Client: The target is a bacterial octanoyltransferase: MGAAAEREARRRAGRWETGPGPRLSPARALHARWLGTVEYGEGLRLQEELVRERRAGSIPDQLLLLEHPHVITLGTSAAPDHVLADDVERRLLGISLFRTGRGGDVTYHGPGQLVGYPILDLKPDRCDLHRYIRDIEEALIRALAGFGITAGRRPGLTGVWVGDEKIAAIGVRVSSGWITSHGFALNVDPDLRYFGTIVPCGIRDYGVTSMARCGVQGLTPRDVAGPVAERFAEVFDRDVFFESGRDAAAGRGGPTDAAQGPGPRAPSSSGGANSKKSR

The starting minibinder is: MFRNYEELYDALQEALDDARELGPENDEDYLDVAEFISDIIEQFEDNPGDIYPIEIEMSIDDDLFILTIYFFA

In silico complex, binder last:
């Protein structure tokens, strides 16, 4: 049997020549999207929709990458004294206040902060909450290293740190069925003075920083989104498709009502169903 | 906000009890939630010093009972 015949047999058997070693399950798809600036409430609704679709298995894993306008968010456990700016000061600063019916701490988002929302199914091999949080930290640490910033972890705390200052916050949601949402916020070049309007997670002893304060200036969250998506996919062993531009964001309005609505006009209205009919 | 394992365990046990009340005809949903809670309890028993601030929320979405756990810094 000649060498050419052996090469052909190997190709037909599906052997990997540049893969990571022995045949394993194919890497799962990750659809990463740059969405631009998204209102906080709209971001919540999009996440809820994607969680349902991911739980149903109708979409692959998602990574939403975006910015929010200035917002302070309050969870049900948030103490009112963790919001340091009063109504007048918030109005002067252009900060909206968003009260959620779900649990969560007081946090701040605003322009210059890259927000990432992974909508993942952690089954079967990643059903470990500590690992999930540490893997998000690892992805961000690797992305920051690519920009020349040496960042790390602090024992007993979450997030990504440069010295004693937090450069990225992590707050995640994991529901039964191991579907994730929420995620991380990386300070690219936000106005850090806005963090003075809150006590983040009740932790008063540590400061905040940004990529700009670490000497990497002139970048926007959009500039950082791609490298973050790539490191995220590496750490989570996913095969990433990164999408940006207006098509990634267009689903928030316009003809998507028609696309969402034009399910068949079923004459079988069995009565009583509260599901919305198309059109 | 939970600061130690005992508070987390009590909250998770309360969530399990609430799940039984909210969905008695959803035995499969209850078992899925109970299995999820059991996995979470085991993970924190194995790592008692790594307690994060945690909040728990229960909700119903399309008649599916969902337990949600939030982790934050």
């Amino acid at each position: 049997m000649g060498a050419a015949a052996e090469r052909e047999a190997r190709r037909r058997a599906g052997r990997w020549e540049t893969g990571p070693g022995p045949r394993l399950s194919p890497a799962r798809a990750l659809h990463a999207r740059w969405l631009g600036t998204v209102e906080y409430g709209e971001g919540l609704r999009l996440q809820e929709e994607l969680v349902r679709e991911r739980r149903a298995g109708s979409i692959p894993d998602q990574l939403l990458l975006l910015e929010h306008p200035h917002v302070i968010t309050l969870g049900t456990s948030a103490a009112p004294d963790h919001v340091l700016a009063d109504d007048v000061e918030r109005r002067l600063l252009g900060i909206s206040l968003f009260r959620t019916g779900r649990g969560g701490d007081v946090t701040y988002h605003g322009p210059g902060q890259l927000v990432g929302y992974p909508i993942l199914d952690l089954k079967p091999d990643r059903c470990d909450l500590h690992r999930y949080i540490r893997d998000i930290e690892e992805a961000l640490i690797r992305a920051l290293a690519g920009f020349g910033i040496t960042a790390g972890r602090r024992p007993g705390l979450t997030g990504v740190w440069v010295g004693d200052e937090k450069i990225a916050a992590i707050g995640v949601r994991v529901s039964s069925g191991w579907i994730t949402s929420h995620g991380f916020a990386l300070n690219v070049d936000p106005d850090l003075r806005y963090f003075g309007t809150i006590v983040p997670c009740g932790i008063r002893d540590y400061g905040v920083t940004s990529m700009a304060r670490c000497g990497v200036q002139g970048l926007t969250p959009r500039d950082v989104a791609g490298p973050v998506a790539e490191r995220f996919a590496e750490v989570f062993d996913r095969d990433v498709f990164f999408e940006s531009g207006r098509d990634a964001a267009a689903g928030r309005g316009g003809p998507t009502d028609a696309a969402q609505g034009p399910g068949p006009r079923a004459p079988s209205s069995s009565g009583g169903a509260n599901s919305k009919k198309s059109r | 906000m939970f600061r130690n394992y005992e508070e987390l365990y009590d909250a998770l046990q309360e969530a399990l009890d609430d799940a039984r009340e909210l969905g008695p005809e959803n035995d499969e949903d209850y078992l899925d939630v109970a299995e999820f809670i059991s996995d979470i309890i085991e993970q924190f028993e194995d790592n008692p010093g790594d307690i994060y601030p945690i909040e728990i929320e229960m909700s119903i979405d399309d008649d599916l009972f969902i337990l949600t756990i939030y982790f934050f810094a």

Consultant: Every structure and every change in binding described here is a prediction, not a measurement.

Client: What does p.Phe72Tyr do?

Consultant: It is predicted to be harmless, with no real gain. Phe72, on the binder's second strand, rests against target Gly104. Tyrosine keeps that contact and reaches Gly103, but its hydroxyl finds no hydrogen-bond partner on the target. The starting sequence remains the working design.

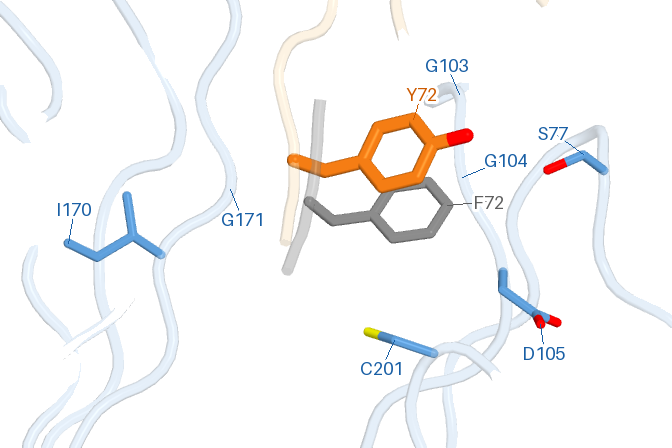
The swap p.Phe72Tyr near target Gly103 and Gly104, with the old side chain gray, the new one orange and target residues blue. These views use one predicted model apiece and draw its polar contacts as dashes; the text counts only contacts that most of the models share.

Client: And p.Tyr52Pro/p.Ala73Asn?

Consultant: Predicted affinity is about the same. Binder loop residue Tyr52 hydrogen-bonds to target Arg134 and leans on Thr158; proline gives up both. At the binder's tip, Ala73 has a backbone hydrogen bond with target Ile170, whereas asparagine only grazes that area. The binder shifts and its Phe44 meets target Leu129, perhaps offsetting the losses. Neither swap is kept.

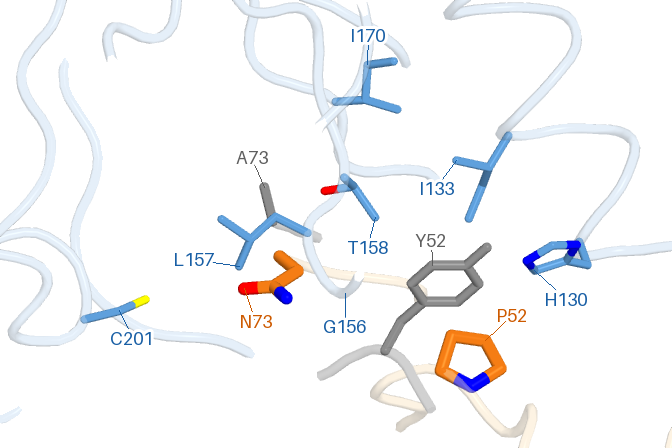
The swaps p.Tyr52Pro/p.Ala73Asn, with target His130, Thr158 and Ile170.

Client: What about p.Phe36Val/p.Glu55Ala/p.Phe72Ile?

Consultant: This step is predicted to diminish binding sharply, and no reliable complex emerges. Phe36, on the binder's second helix, normally lies across target Val174, Ser175, Ser176 and Trp178, while first-strand Glu55 hydrogen-bonds to the target's Gly104 backbone. Smaller side chains there, plus the loss of the ring at binder position 72, probably strip away too much contact.

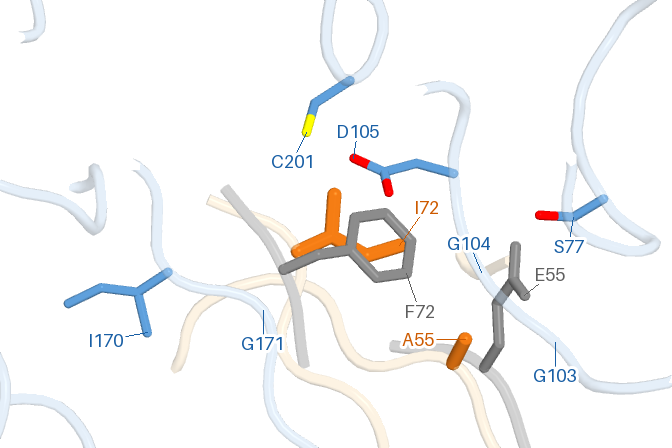
The swaps p.Glu55Ala/p.Phe72Ile overlaid on the working design's pose, near target Gly103 and Gly104.

Client: How does p.Phe36Val/p.Glu57Met/p.Phe71His fare?

Consultant: It is far less likely to bind, by the model, and its placement is uncertain. Besides shrinking binder Phe36, it replaces first-strand Glu57, which touches target Arg102, and second-strand Phe71, which nestles among target Leu129, Ile133 and Val172. Polar histidine seems a poor match for that greasy patch, though any of the swaps could be responsible.

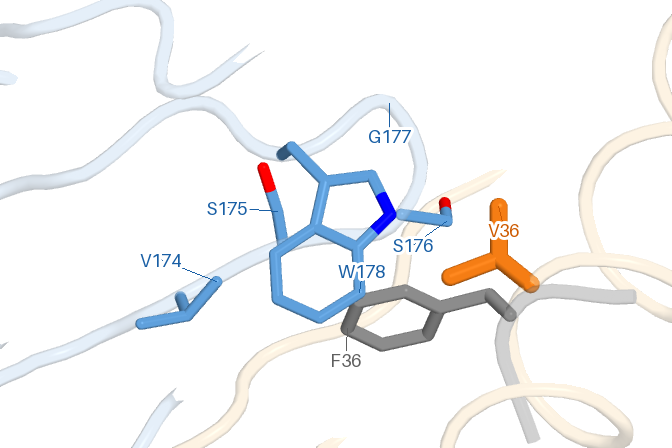
The swap p.Phe36Val overlaid on the working design's pose, beside target Val174 and Trp178.

Client: What comes of p.Leu64Gln?

Consultant: Predicted binding is essentially unchanged. Either side chain at this second-strand position only brushes target Arg55, so polarity probably matters little here. The working design stays.

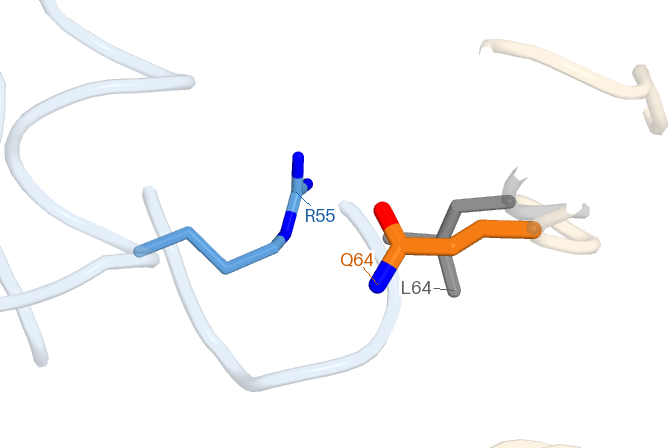
The swap p.Leu64Gln beside target Arg55.

Client: And p.Phe36Tyr/p.Asp62Tyr?

Consultant: The pair is predicted to be very harmful, leaving no trustworthy docking. Binder loop residue Asp62 hardly reaches target Arg52, whereas binder Phe36 is well engaged. Its snug site may have no room for a hydroxyl, but the other new tyrosine could also interfere.

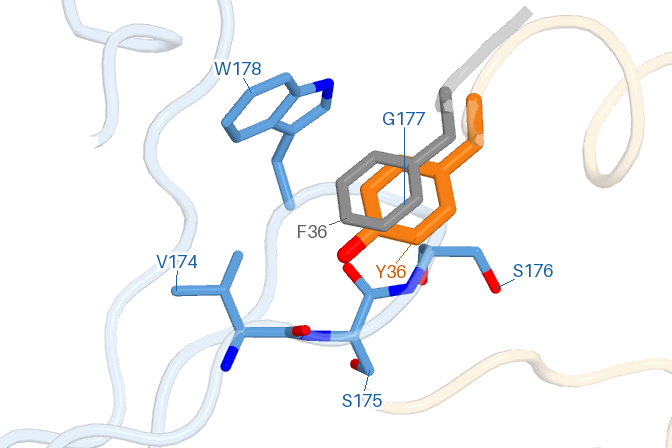
The swap p.Phe36Tyr overlaid on the working design's pose, beside target Val174, Ser176 and Trp178.

Client: What happens with p.Gln43Val/p.Ile69Phe/p.Phe71Ile?

Consultant: The variant is predicted to bind worse, with no dependable binding geometry. Gln43, on the binder's second helix, hydrogen-bonds to the backbone of target Cys127 and Leu129, which valine's side chain cannot do. Binder Ile69 and Phe71 pair through their backbones with target Val174 and Val172, and reshaping those side chains might disturb the strand pairing.

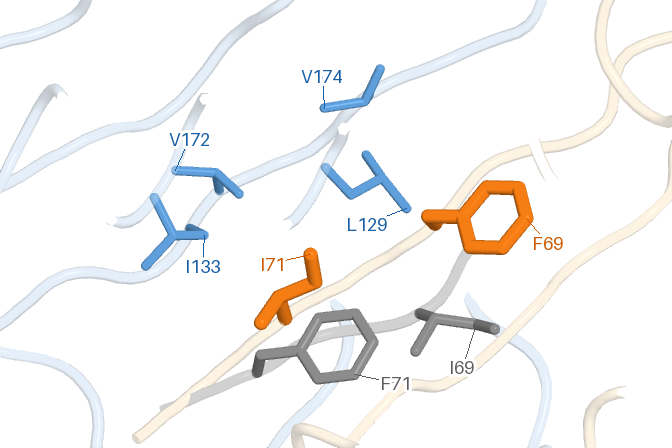
The swaps p.Ile69Phe/p.Phe71Ile, with target Leu129, Ile133, Val172 and Val174.

Client: How about p.Met1Ser/p.Asp39Tyr/p.Ile40Phe?

Consultant: Predicted affinity is lower, and the model cannot place the binder with confidence. The binder's terminal Met1 scarcely meets target Ser77. Its second-helix Asp39 and Ile40 both sit against target Trp178, with Ile40 also touching Leu129, so larger rings may crowd that surface.

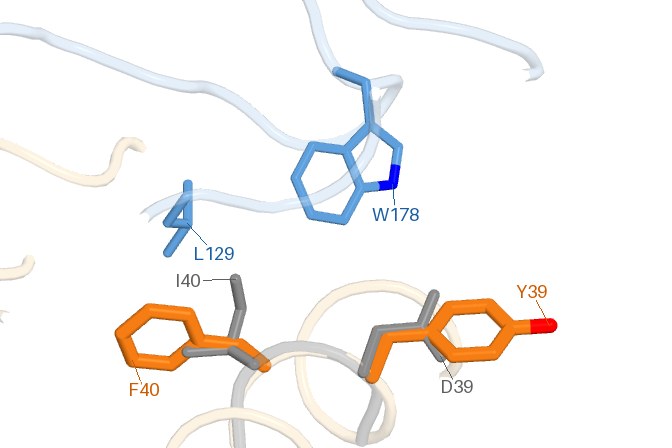
The swaps p.Asp39Tyr/p.Ile40Phe overlaid on the working design's pose, near target Leu129 and Trp178.

Client: What does p.Thr68Asn do?

Consultant: It is predicted to boost binding greatly, and becomes the working design. Thr68, on the binder's second strand, hydrogen-bonds to target Arg173. Asparagine still lies against that arginine but bonds to target Ser175 instead, plausibly because its amide reaches farther. The binder also resettles: its Phe44 meets target Leu129, and its loop residue Asp50 gains a salt bridge with target Arg134 and a hydrogen bond to the Gly156 backbone. The benefit may therefore extend beyond the swapped site.

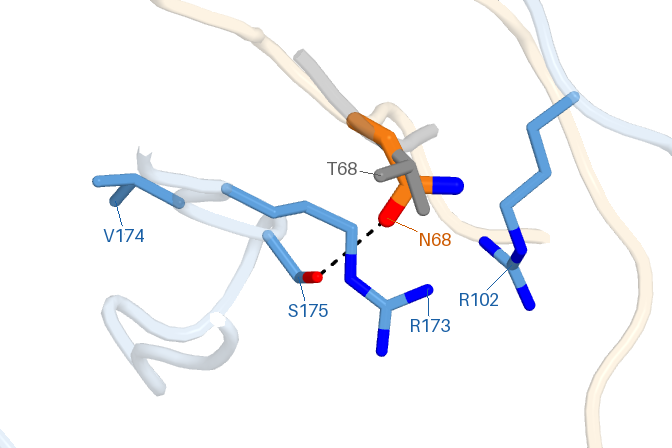
The swap p.Thr68Asn, with target Arg173 and Ser175.

Client: And p.Ser59Ala/p.Phe71Tyr?

Consultant: Together they are predicted to diminish binding. First-strand position 59 of the binder has no lasting target contact either way. Binder Tyr71 keeps the backbone pairing with target Val172, but its ring leaves Leu129 and Val172 for His130 and Thr158, retaining Ile133. The binder shifts, making new contacts elsewhere, but its Asp50 loses hold of target Arg134 and Gly156.

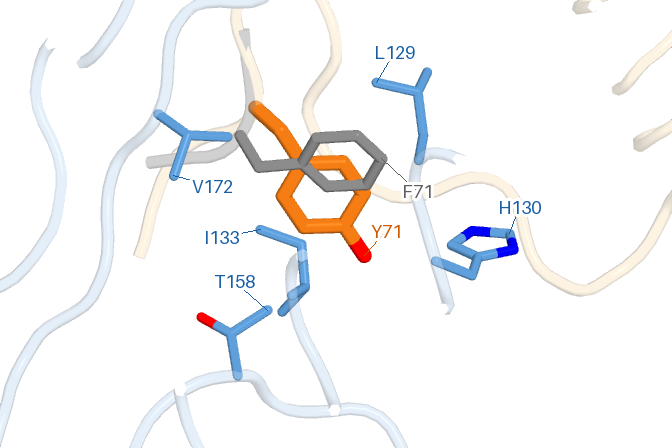
The swap p.Phe71Tyr among target Leu129, His130, Ile133, Thr158 and Val172.

Client: What about p.Asn4Thr/p.Ile51Leu/p.Tyr70Phe?

Consultant: By the model, this is less likely to bind. Binder position 4 stays off the interface, and either ring at second-strand position 70 lies against target Arg102 and Arg173. The clearest difference is at binder loop residue Ile51: leucine gains target Leu129 but loses Gly156, Leu157, Thr158 and a backbone hydrogen bond to His130. Isoleucine's branching may fit better, although no step tests that alone.

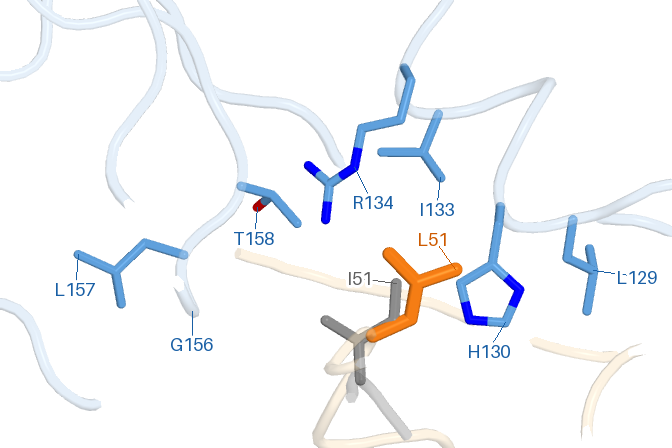
The swap p.Ile51Leu, with target Leu129, His130, Ile133 and Gly156 to Thr158.

Client: And p.Phe71Tyr by itself?

Consultant: Alone, it is predicted to be harmful. The ring keeps target Leu129 and Ile133 but trades its packing against Val172 for His130. Binder Asp50 again loses target Arg134 and Gly156, and new polar contacts elsewhere do not compensate. The hydroxyl apparently suits this hydrophobic site poorly, which could also explain the earlier result with p.Ser59Ala.

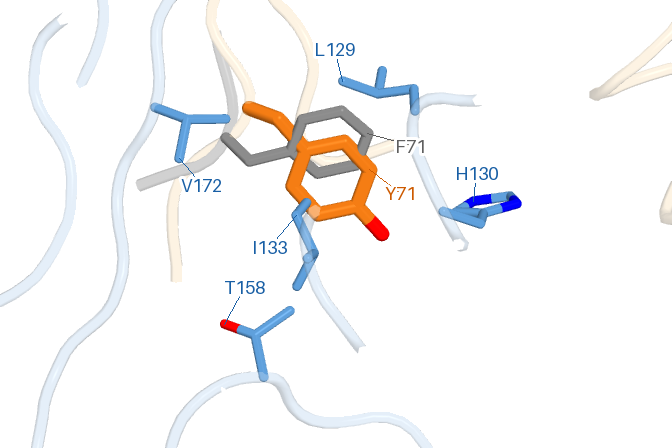
The swap p.Phe71Tyr, with target Leu129, His130, Ile133 and Val172.

Client: How does p.Ile41Lys/p.Glu55Lys/p.Ala73Asn turn out?

Consultant: Predicted affinity is higher, and all three enter the working design. Position 41, on the binder's second helix, makes no stable target contact before or after. Binder Lys55 hydrogen-bonds to the backbone of target Gly101, replacing glutamate's bonds to Gly103 and Gly104; lysine is well suited to reaching a backbone carbonyl. Binder Asn73 exchanges the bond with target Ile170 for backbone bonds to Thr158 and Lys166. As the complex adjusts, binder Gln43 releases target Cys127 and bonds to Asp128 and His130. No single swap can take the credit.

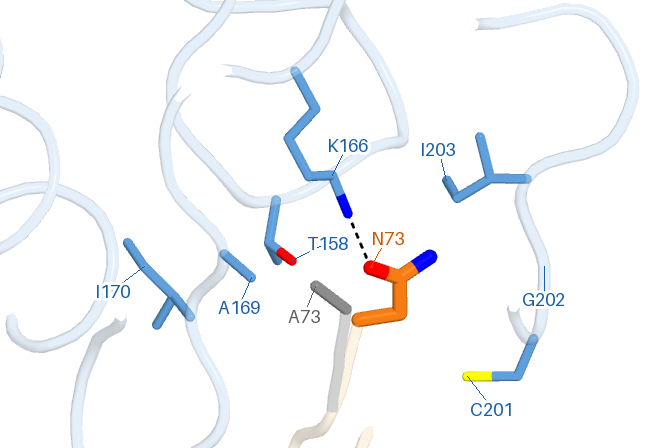
The swap p.Ala73Asn near target Thr158, Lys166 and Ile170.

Client: What follows from p.Asp32Asn/p.Val33Ile?

Consultant: This variant is predicted to bind better and becomes the working design. Both positions, on the binder's second helix, only skim target Ser176 before and after. One swap removes a charge and the other adds a little bulk, but the contacts do not explain the gain.

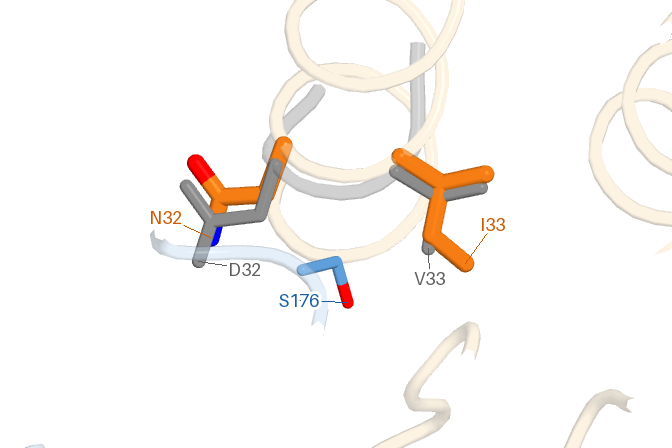
The swaps p.Asp32Asn/p.Val33Ile beside target Ser176.

Client: And p.Gln43Lys/p.Leu67Glu?

Consultant: Predicted affinity is much lower, with no convincing bound arrangement. Binder Gln43 rests on target Asp128 and hydrogen-bonds to the Leu129 backbone, a fit that lysine may not reproduce. Leu67, on the binder's second strand, pairs through its backbone with target Ser176, and a charge there might unsettle the strand. Neither swap is kept.

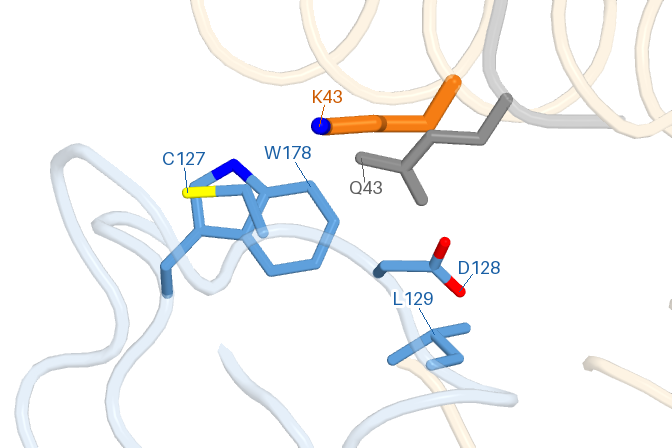
The swap p.Gln43Lys overlaid on the working design's pose, near target Cys127, Asp128 and Leu129.

Client: Which design is best overall?

Consultant: The one carrying p.Asp32Asn/p.Val33Ile/p.Ile41Lys/p.Glu55Lys/p.Thr68Asn/p.Ala73Asn. It is predicted to bind far better than the start, with a confidently modelled interface.

Its sequence is: MFRNYEELYDALQEALDDARELGPENDEDYLNIAEFISDIKEQFEDNPGDIYPIKIEMSIDDDLFILNIYFFN

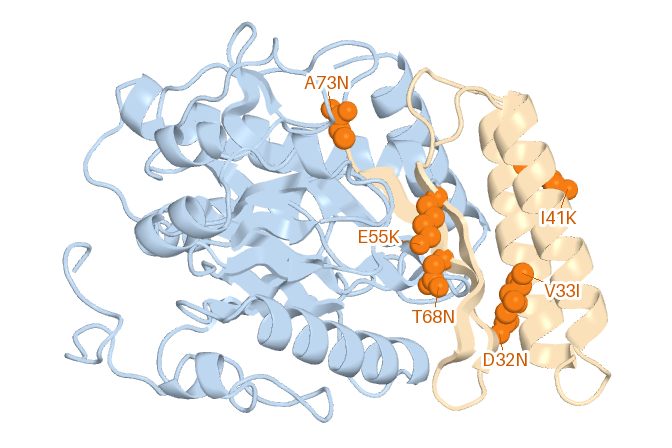
The final complex, with the target pale blue, the binder pale orange and side chains that differ from the start as orange spheres.

Client: So what does this target want from a binder?

Consultant: The predictions favor a strand whose backbone, at binder positions 67, 69 and 71, pairs with target Ser176, Val174 and Val172. Along it, the best-supported choices are asparagine at 68, reaching target Ser175, and phenylalanine at 71, against target Leu129, Ile133 and Val172. Either phenylalanine or tyrosine serves at binder position 72.

Evidence from combined swaps also favors keeping binder Phe36, Asp39 and Ile40 around target Trp178, Gln43 by the target's Leu129 backbone, and Asp50 and Ile51 against the target's Gly156 loop. Binder Asn32, Ile33, Lys41, Lys55 and Asn73 are favored only in the combinations tried.

The predictions argue against tyrosine at binder position 71 and, less certainly, against other polar residues there, replacing Phe36 or Gln43, adding bulky rings at 39 and 40, or putting a charge at 67.